# Mutational analysis of a nanobody against an Aspergillus crystallin-domain protein

Target, a beta/gamma crystallin 'Greek key' domain-containing protein from Aspergillus: MRLALSFAASALLVTLTAAAPQAQPAPKVTIYNKGEYKGEQVTFAAKGECKSIAPRIESISIPGKSDVWCQVFNNRECQGEGGRVIVDSVAQFSVEEVYPAVICNVFRD

Starting nanobody (VHH): QVQLQESGGGLVQPGGSLRLSCAASGSNTNFDLMGWYRQPPGKQREWVATIIGGDIKRYADSVKGRFAISRDNAKNTVYLQMNDLKPEDTAVYYCNAYKNAGESWGQGTQVTVSS

The predicted pose of the binder on its target:
């Protein structure tokens, strides 16, 4: 009888985890329905969710020196073709820029 | 469906330069933003640079002043000029693009900076 040594070294390893990074909390963005950061406001983390405000976004505050980018949309569902991409605060959208909604993310993610 | 293909990687000595290219093909290649990420050996992928709308350029602190992103809309191509390369720049470099909140990634190109 031959003994078979089965070796199951599962090496599983280890993953190195780099730990999840040190995840900084996502920066917060605020959209406003009046210019100059006035009126009603919605504040949210830049995590890729569609956010809206009625009747439209007139100003948007993005933290300085952040890695945030936002894209505005001409519909409240953030569907279809988006408008311009924004990386800095906008004190007043023009009257031709009717964007009720926005999606924001960070470059690092 | 869009496809991104990186090229220009290779082996280079410290202090050297490389230029990476990322060519886009398929439908809808008028991207809202394009960028570069890299994954160093044994580490998580990290952001390197992004170009938005053709003119706005943003860089990770570790590459500012050494790397330059640019875009040729006629060729649907984004470039990363990498100067003064250091061993810590060794990584697989990935191109990334967004259109209408849709995201596309290339397959990556290896950059090795070694004496």
């Amino acid at each position: 009888m031959r003994l078979a040594l089965s070796f199951a070294a599962s090496a599983l390893l280890v993953t190195l985890t780099a730990a999840a990074p040190q995840a900084q909390p996502a920066p917060k963005v605020t959209i406003y329905n009046k210019g100059e950061y006035k009126g009603e406001q919605v504040t949210f983390a830049a995590k890729g969710e569609c956010k809206s405000i009625a009747p439209r976004i007139e100003s948007i505050s993005i933290p300085g020196k952040s890695d945030v980018w936002c894209q505005v949309f001409n519909n409240r569902e953030c569907q279809g073709e988006g408008g311009r991409v924004i990386v800095d605060s906008v004190a007043q959208f023009s009257v031709e820029e009717v964007y009720p909604a926005v999606i924001c993310n960070v470059f690092r993610d | 469906q869009v496809q991104l293909q990186e090229s220009g990687g290779g082996l280079v000595q410290p202090g050297g330069s490389l230029r990476l290219s990322c060519a886009a093909s398929g439908s809808n290649t008028n991207f809202d933003l394009m960028g570069w990420y890299r994954q160093p050996p044994g580490k998580q992928r990290e952001w390197v640079a992004t170009i938005i709308g053709g003119d706005i350029k943003r860089y990770a602190d570790s590459v500012k002043g050494r790397f330059a992103i640019s875009r040729d809309n006629a060729k649907n191509t984004v470039y990363l000029q990498m100067n003064d390369l250091k061993p810590e720049d060794t990584a697989v470099y990935y191109c990334n693009a967004y259109k209408n909140a849709g995201e596309s990634w290339g397959q990556g190109t290896q950059v090795t900076v070694s004496s």

The site combined the target's strand residues W69, Q71 and V85 with loop residues including E81, V87, F107 and R108. In the starting design, binder residues L33, W47, T50, I52 and R58 gathered around target F107, while binder L33 and Y98 lay against target W69. Residues are numbered sequentially along each chain, not by an antibody scheme.

All structures and outcomes described here came from computation, not measurement. Each variant was built on the best design so far, the incumbent, and compared with it.

## D32Q/I56F/R58N

D32Q/I56F/R58N underperformed the starting design in silico. Binder D32 in CDR1 had hydrogen-bonded to target Q71 and touched V85, while I56 and R58 in CDR2 had rested against target V87 and F107, respectively. The variant could not be placed reliably, so its contacts were unknown and no single mutation could be blamed.

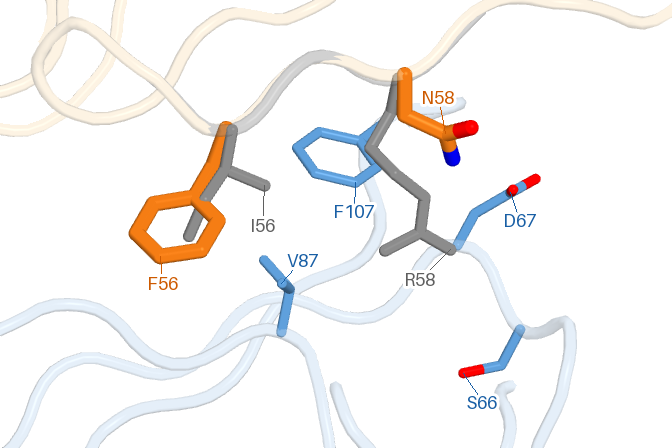
R58N and I56F laid onto the starting pose, with old side chains gray, new ones orange and target S66, D67, V87 and F107 blue. Only one of the repeated predictions is pictured each time, with dashes for its possible hydrogen bonds; the description keeps to bonds found in a majority of the models.

## I52L/N100F/A101D

The calculation disfavored I52L/N100F/A101D. Binder I52 in CDR2 had contacted target V85, V87 and F107. In CDR3, N100 had met target E81 and hydrogen-bonded to the G82 backbone, while A101 had grazed target Q71, F73 and I103. No dependable pose emerged. The lost amide, the added charge or the altered branching could each have contributed.

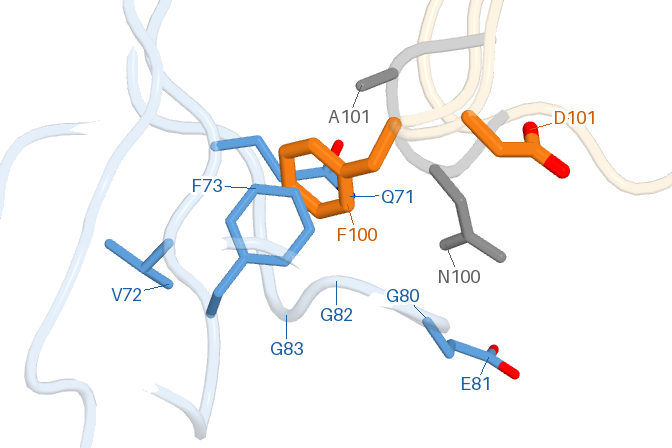
N100F and A101D laid onto the starting pose, near target Q71, F73, E81 and G82.

## L33A/I52V/Y98I

L33A/I52V/Y98I, which shrank one side chain in each CDR, was predicted to strengthen binding and became the incumbent. Binder A33 kept its contact with target W69 but gave up F107. Binder V52 retained target V85 and F107 and exchanged V87 for W69, while I98 lay against W69 as the tyrosine had.

The pose also shifted. Binder N30 gained a hydrogen bond to target E81, binder D32 settled against target W69 and Q71, and binder N100 left E81. Smaller nonpolar side chains may have let the loops fit more closely around the bulky tryptophan, although no mutation could be credited individually.

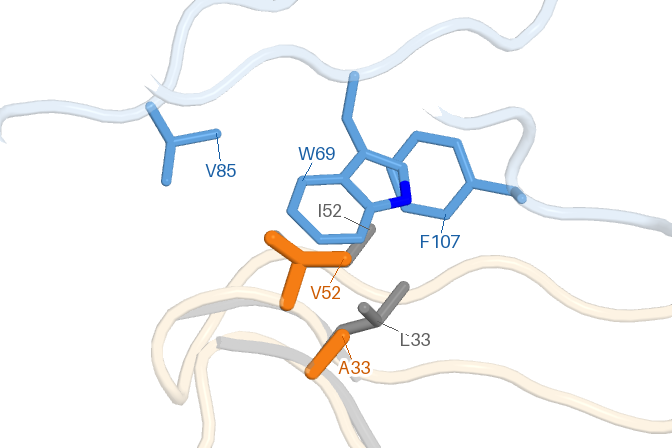
I52V and L33A beside target W69, V85 and F107, with the old binder laid onto the new pose.

## I98T

I98T was predicted to be severely damaging. The binder's isoleucine had leaned on target W69, and with threonine the complex had no trustworthy pose. Threonine keeps the beta branch but is shorter and bears a hydroxyl, so it probably offered the indole ring too little nonpolar surface.

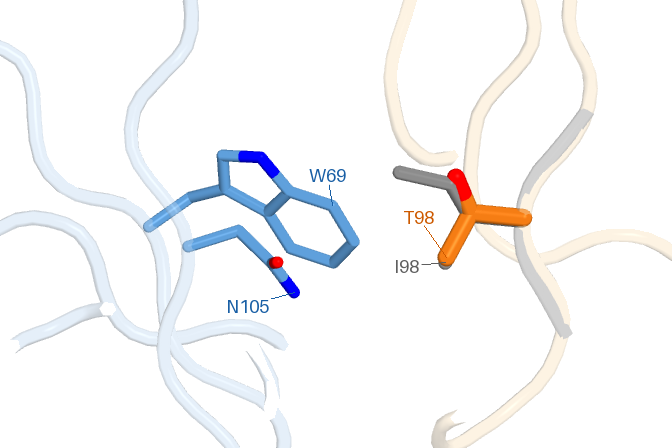
I98T laid onto the incumbent's pose, with target W69 and N105.

## N100I

N100I was far inferior by the score. In the incumbent, binder N100 lay against target F73 and hydrogen-bonded to the backbone of target C78 and G80. The variant's placement was uncertain. Isoleucine is similar in size but has no polar group, which suggested that this stretch of target backbone needed a hydrogen-bonding partner.

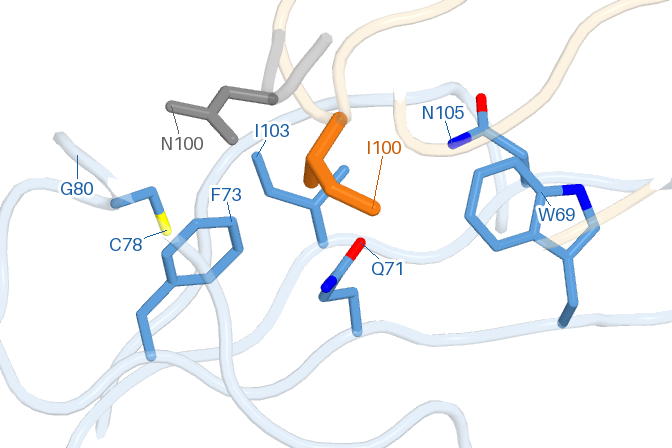
N100I laid onto the incumbent's pose, among target residues including F73, C78 and G80.

## V52R/I98L/N100Y

V52R/I98L/N100Y was strongly disfavored by the calculation. It put a long, charged side chain where binder V52 had met target W69, V85 and F107, reshaped binder residue 98 beside W69, and replaced the amide near target C78 and G80 with a ring. No convincing pose was found, and the three effects could not be separated.

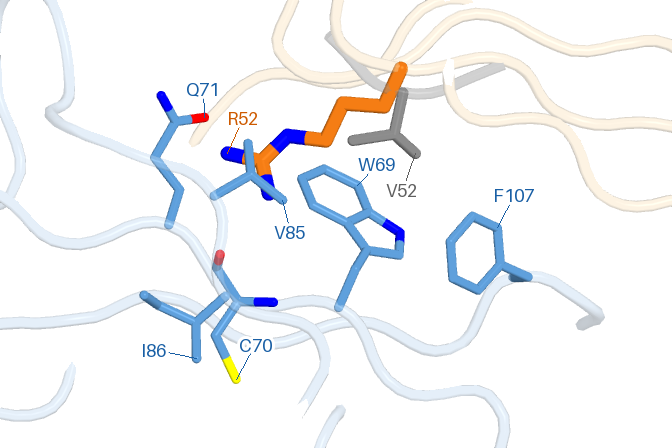
V52R laid onto the incumbent's pose, near target W69, Q71, V85 and F107.

## A33V/V52L/N100W

A33V/V52L/N100W was predicted to weaken binding greatly. Binder A33 and V52 had both touched target W69, and N100 had sat beside target F73, C78 and G80. All three side chains grew, making crowding a plausible cause, but there was no reliable structure in which to check it.

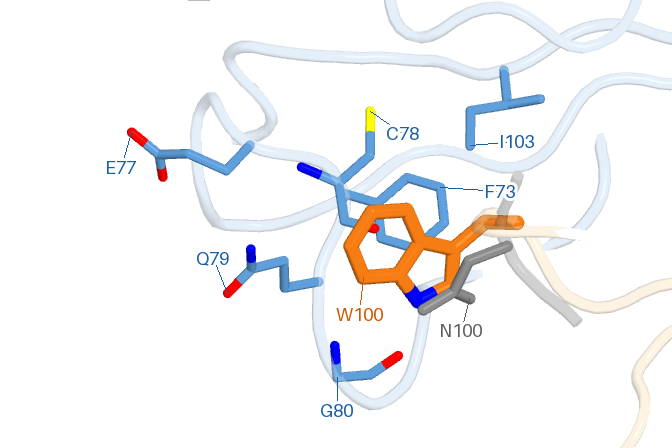
N100W laid onto the incumbent's pose, near target F73, C78, G80 and I103.

## N100Y

On its own, N100Y underperformed by a wide margin in silico. A tyrosine might have been expected to suit target F73, yet the variant had no well-defined pose. As with isoleucine, the likely cost was the compact amide beside the backbone of target C78 and G80.

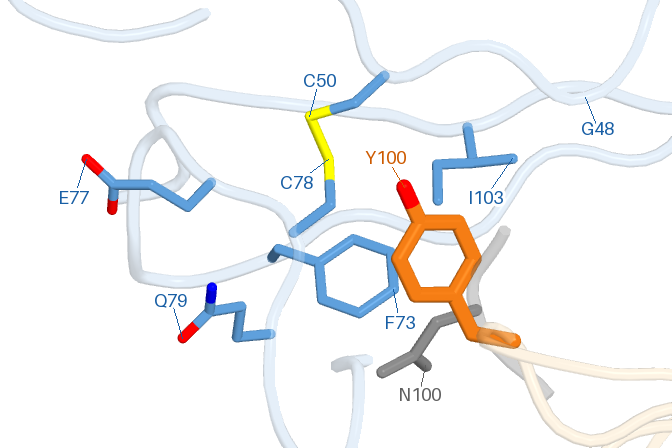
N100Y with target residues including F73, E77, C78 and I103.

## I98H

I98H was inferior by the score. Binder H98 still lay against target W69, so the contacts alone did not explain the decline. Together with the threonine result, it suggested that this position was better served by a nonpolar side chain than by a polar one.

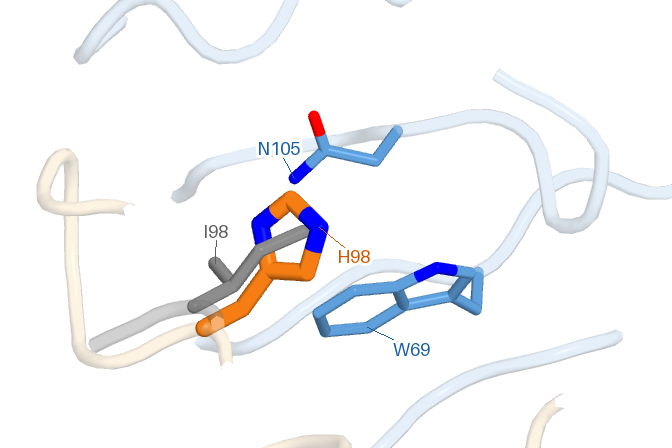
I98H beside target W69 and N105.

## N100T

The calculation heavily disfavored N100T. No pose could be assigned with confidence, leaving the fate of the contacts with target F73, C78 and G80 unknown. Being small and polar was apparently insufficient: threonine's hydroxyl has neither the reach nor the hydrogen-bonding geometry of the binder's original amide.

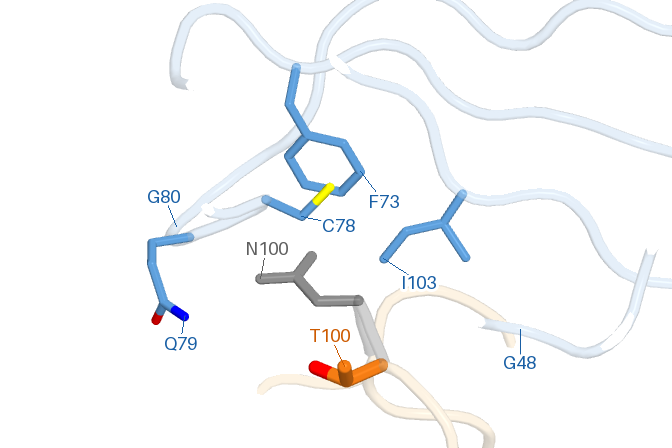
N100T with target residues including F73, C78, Q79 and G80.

## R58Y

R58Y was predicted to be damaging. Binder R58 had rested against target F107, and the tyrosine variant could not be positioned reliably. Arginine can present both a flexible aliphatic stem and a cationic group to an aromatic ring, a combination that a rigid phenol may have failed to reproduce.

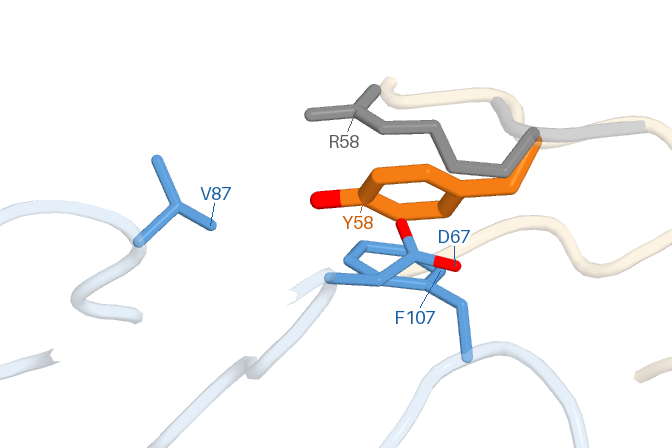
R58Y laid onto the incumbent's pose, with target D67, V87 and F107.

## V52F

V52F underperformed the incumbent in silico. Binder F52 kept target W69, V85 and F107 and added V87, but the pose moved. Binder R58 gained a salt bridge with target D88, and binder N100 returned to target E81 and the G82 backbone.

Meanwhile, binder N30 lost its hydrogen bond to target E81, and binder D32 no longer lay against target W69 and Q71. The larger ring seemed to undo the CDR1 fit gained with L33A/I52V/Y98I, at a cost the new contacts did not repay.

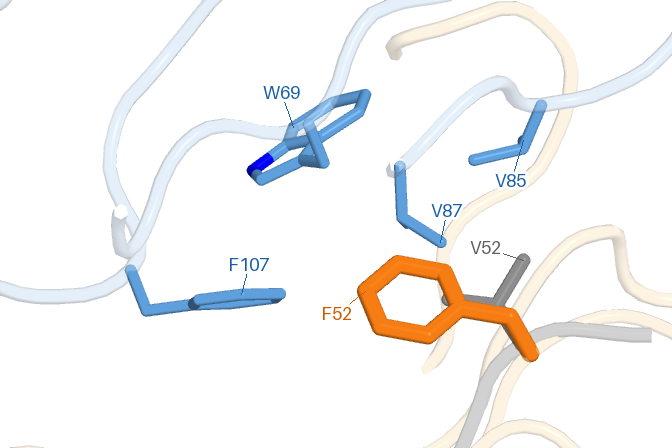
V52F with target W69, V85, V87 and F107, the old binder laid onto the new pose.

## K57I

K57I was predicted to be advantageous and was carried forward. Neither lysine nor isoleucine at this CDR2 position touched the target consistently, so the contacts offered no explanation. An indirect effect of removing a charge, or of a beta-branched residue steadying the backbone between binder I56 and R58, was conceivable.

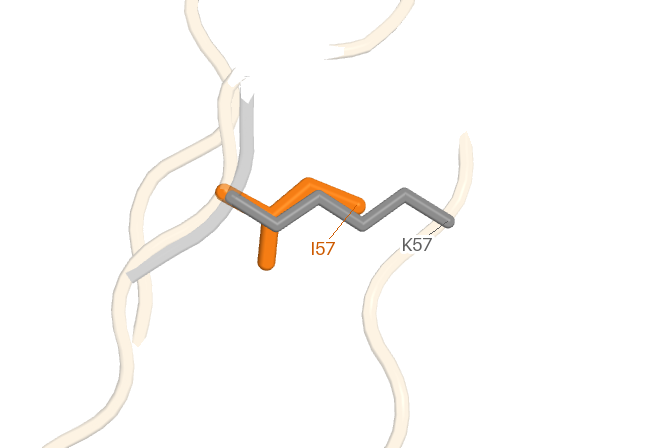
K57I, with no target residue close enough to be drawn.

## T50D

T50D was predicted to weaken binding sharply. Binder T50 in CDR2 had both touched target F107 and hydrogen-bonded to its backbone. The variant yielded no credible pose. A carboxylate is costly to strip of water, and it was probably a poor neighbor for the phenyl ring.

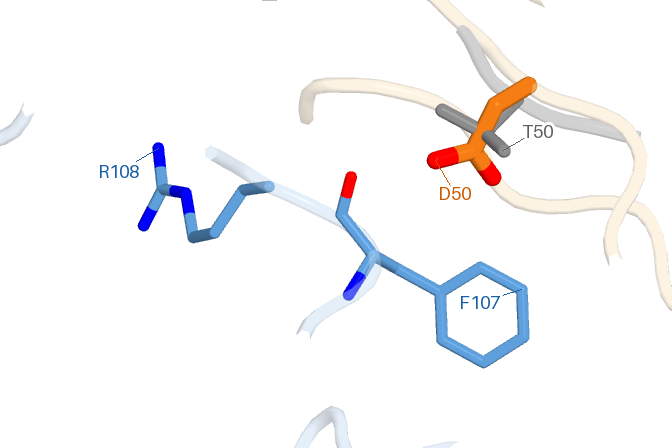
T50D laid onto the incumbent's pose, beside target F107 and R108.

## R58V

By the score, R58V was far inferior to the incumbent. The binder's placement became uncertain, and valine may simply have been too short to reach target F107 as arginine had. Since tyrosine had also fared worse, neither hydrophobicity nor bulk seemed enough to replace arginine.

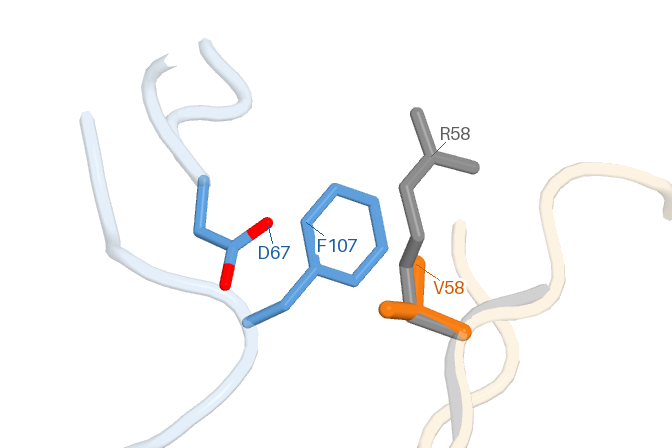
R58V laid onto the incumbent's pose, with target D67 and F107.

## D32V

D32V was strongly favored by the calculation and became the incumbent. Binder D32 had been lying against target W69, and valine kept that contact while also meeting target Q71. The aspartate's hydrogen bond to Q71 in the starting design was no longer seen by this stage. The mutation therefore probably replaced a poorly compensated charge with nonpolar surface suited to the tryptophan.

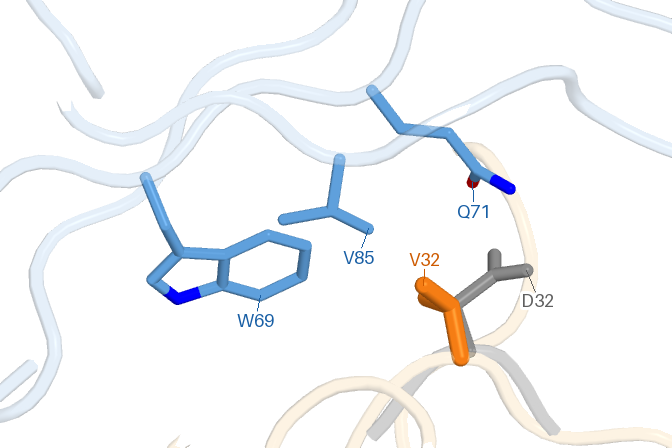
D32V beside target W69, Q71 and V85.

## K99R

K99R was predicted to be highly damaging. Binder K99 in CDR3 had only brushed target G80 and E81, whereas arginine brushed target G48 and I103 in a shifted pose. Binder N100 gained a hydrogen bond to the target E77 backbone but left F73, binder N30 lost its bond to target E81, and binder I56 parted from target V87. Although charge was conserved, the mutation apparently disturbed the fit across the interface.

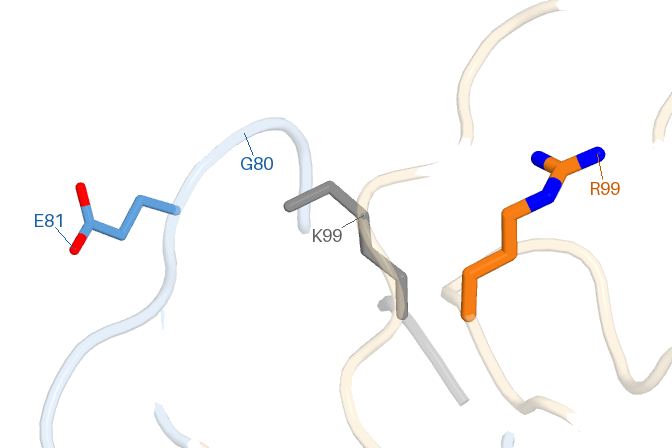
K99R near target G80 and E81.

## V32A/N100G/A101T

V32A/N100G/A101T was disfavored by the calculation. Binder A32 kept target W69 but lost Q71. Binder G100 lacked the hydrogen bonds to target C78 and G80 and only skimmed F73, C78 and I103, while T101 added target C50 to alanine's faint contacts with G48 and I103. Binder Y37 also lost target D109. The trimmed side chains plausibly contributed, but their shares were unresolved.

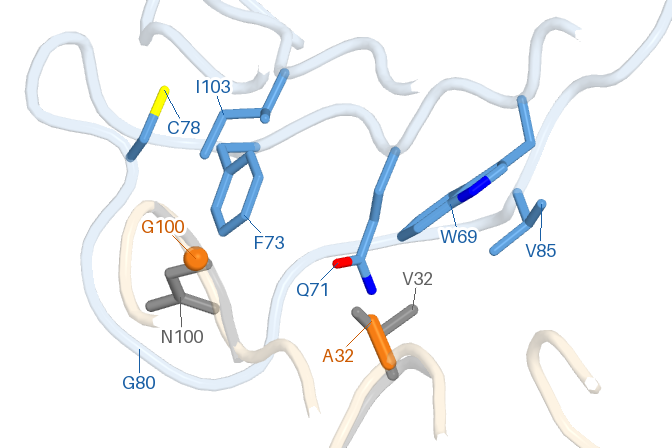
N100G and V32A with target residues including W69, Q71, F73, C78 and G80.

## A101T

A101T alone underperformed greatly in silico. Binder A101 had lightly touched target G48 and I103, while threonine made no lasting contact. The pose shifted as it had with K99R: binder N100 bonded to the target E77 backbone, and binder N30, I56 and N100 lost target E81, V87 and F73, respectively.

The same mutation had been part of a milder decline in V32A/N100G/A101T. Its effect thus seemed to depend on context, perhaps because an adjacent glycine gave the loop room for the branched side chain.

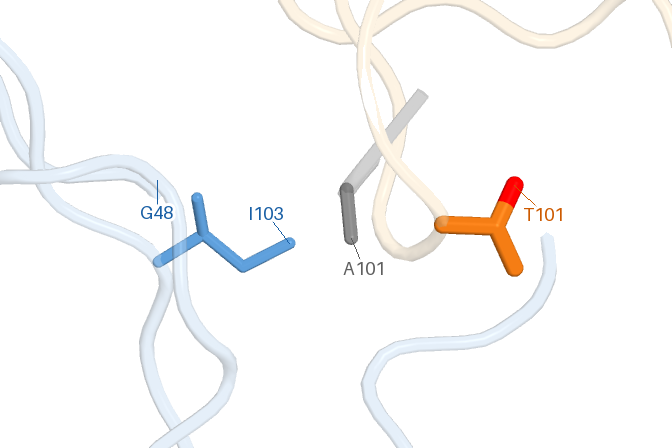
A101T near target G48 and I103.

## L33A/I52V/Y98I with K57I and D32V

The best design was D32V/L33A/I52V/K57I/Y98I. It was far superior to the starting nanobody by the score, and its interface was predicted with confidence.

Final sequence: QVQLQESGGGLVQPGGSLRLSCAASGSNTNFVAMGWYRQPPGKQREWVATIVGGDIIRYADSVKGRFAISRDNAKNTVYLQMNDLKPEDTAVYYCNAIKNAGESWGQGTQVTVSS

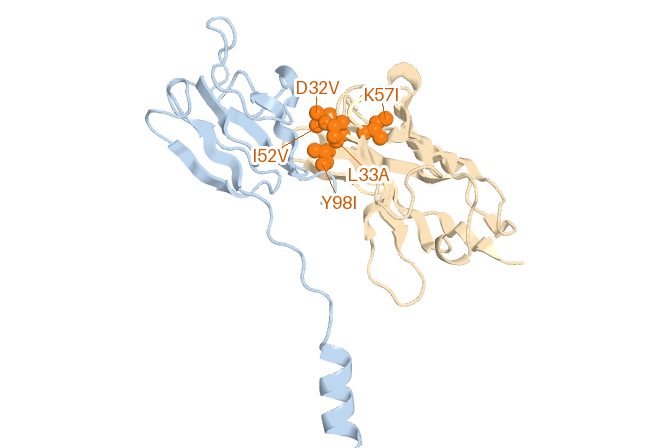
The whole final complex, with the target pale blue, the binder pale orange and the side chains that differ from the start as orange spheres.

Around target W69, the predictions favored compact nonpolar side chains: binder V32, A33, V52 and I98. Of these, only V32 was introduced alone. Polar replacements at 98 and a bulky ring at 52 were disfavored, even where contact with W69 survived. Outside the direct contacts, isoleucine was preferred to lysine at 57 for reasons that remained unclear.

Target F107 formed a second center, enclosed by binder W47, T50, V52, I56 and R58, with W47 and T50 hydrogen-bonding to its backbone. Here the calculation favored neutral threonine over aspartate at 50, and arginine over tyrosine or valine at 58. Framework residues Y37 and Q44, never varied, added contacts with target D109 and P21.

The target loop from C78 to E81 appeared to call for polar partners, with binder N30 bonding to E81 and N100 to the backbone of C78 and G80. Every variant that replaced N100 fared worse, as did modest enlargements of its neighbors K99 and A101. Overall, the predictions favored a binder that fitted small hydrophobic groups around W69, avoided carboxylates at 32 and 50, and left the K99, N100 and A101 segment of CDR3 intact.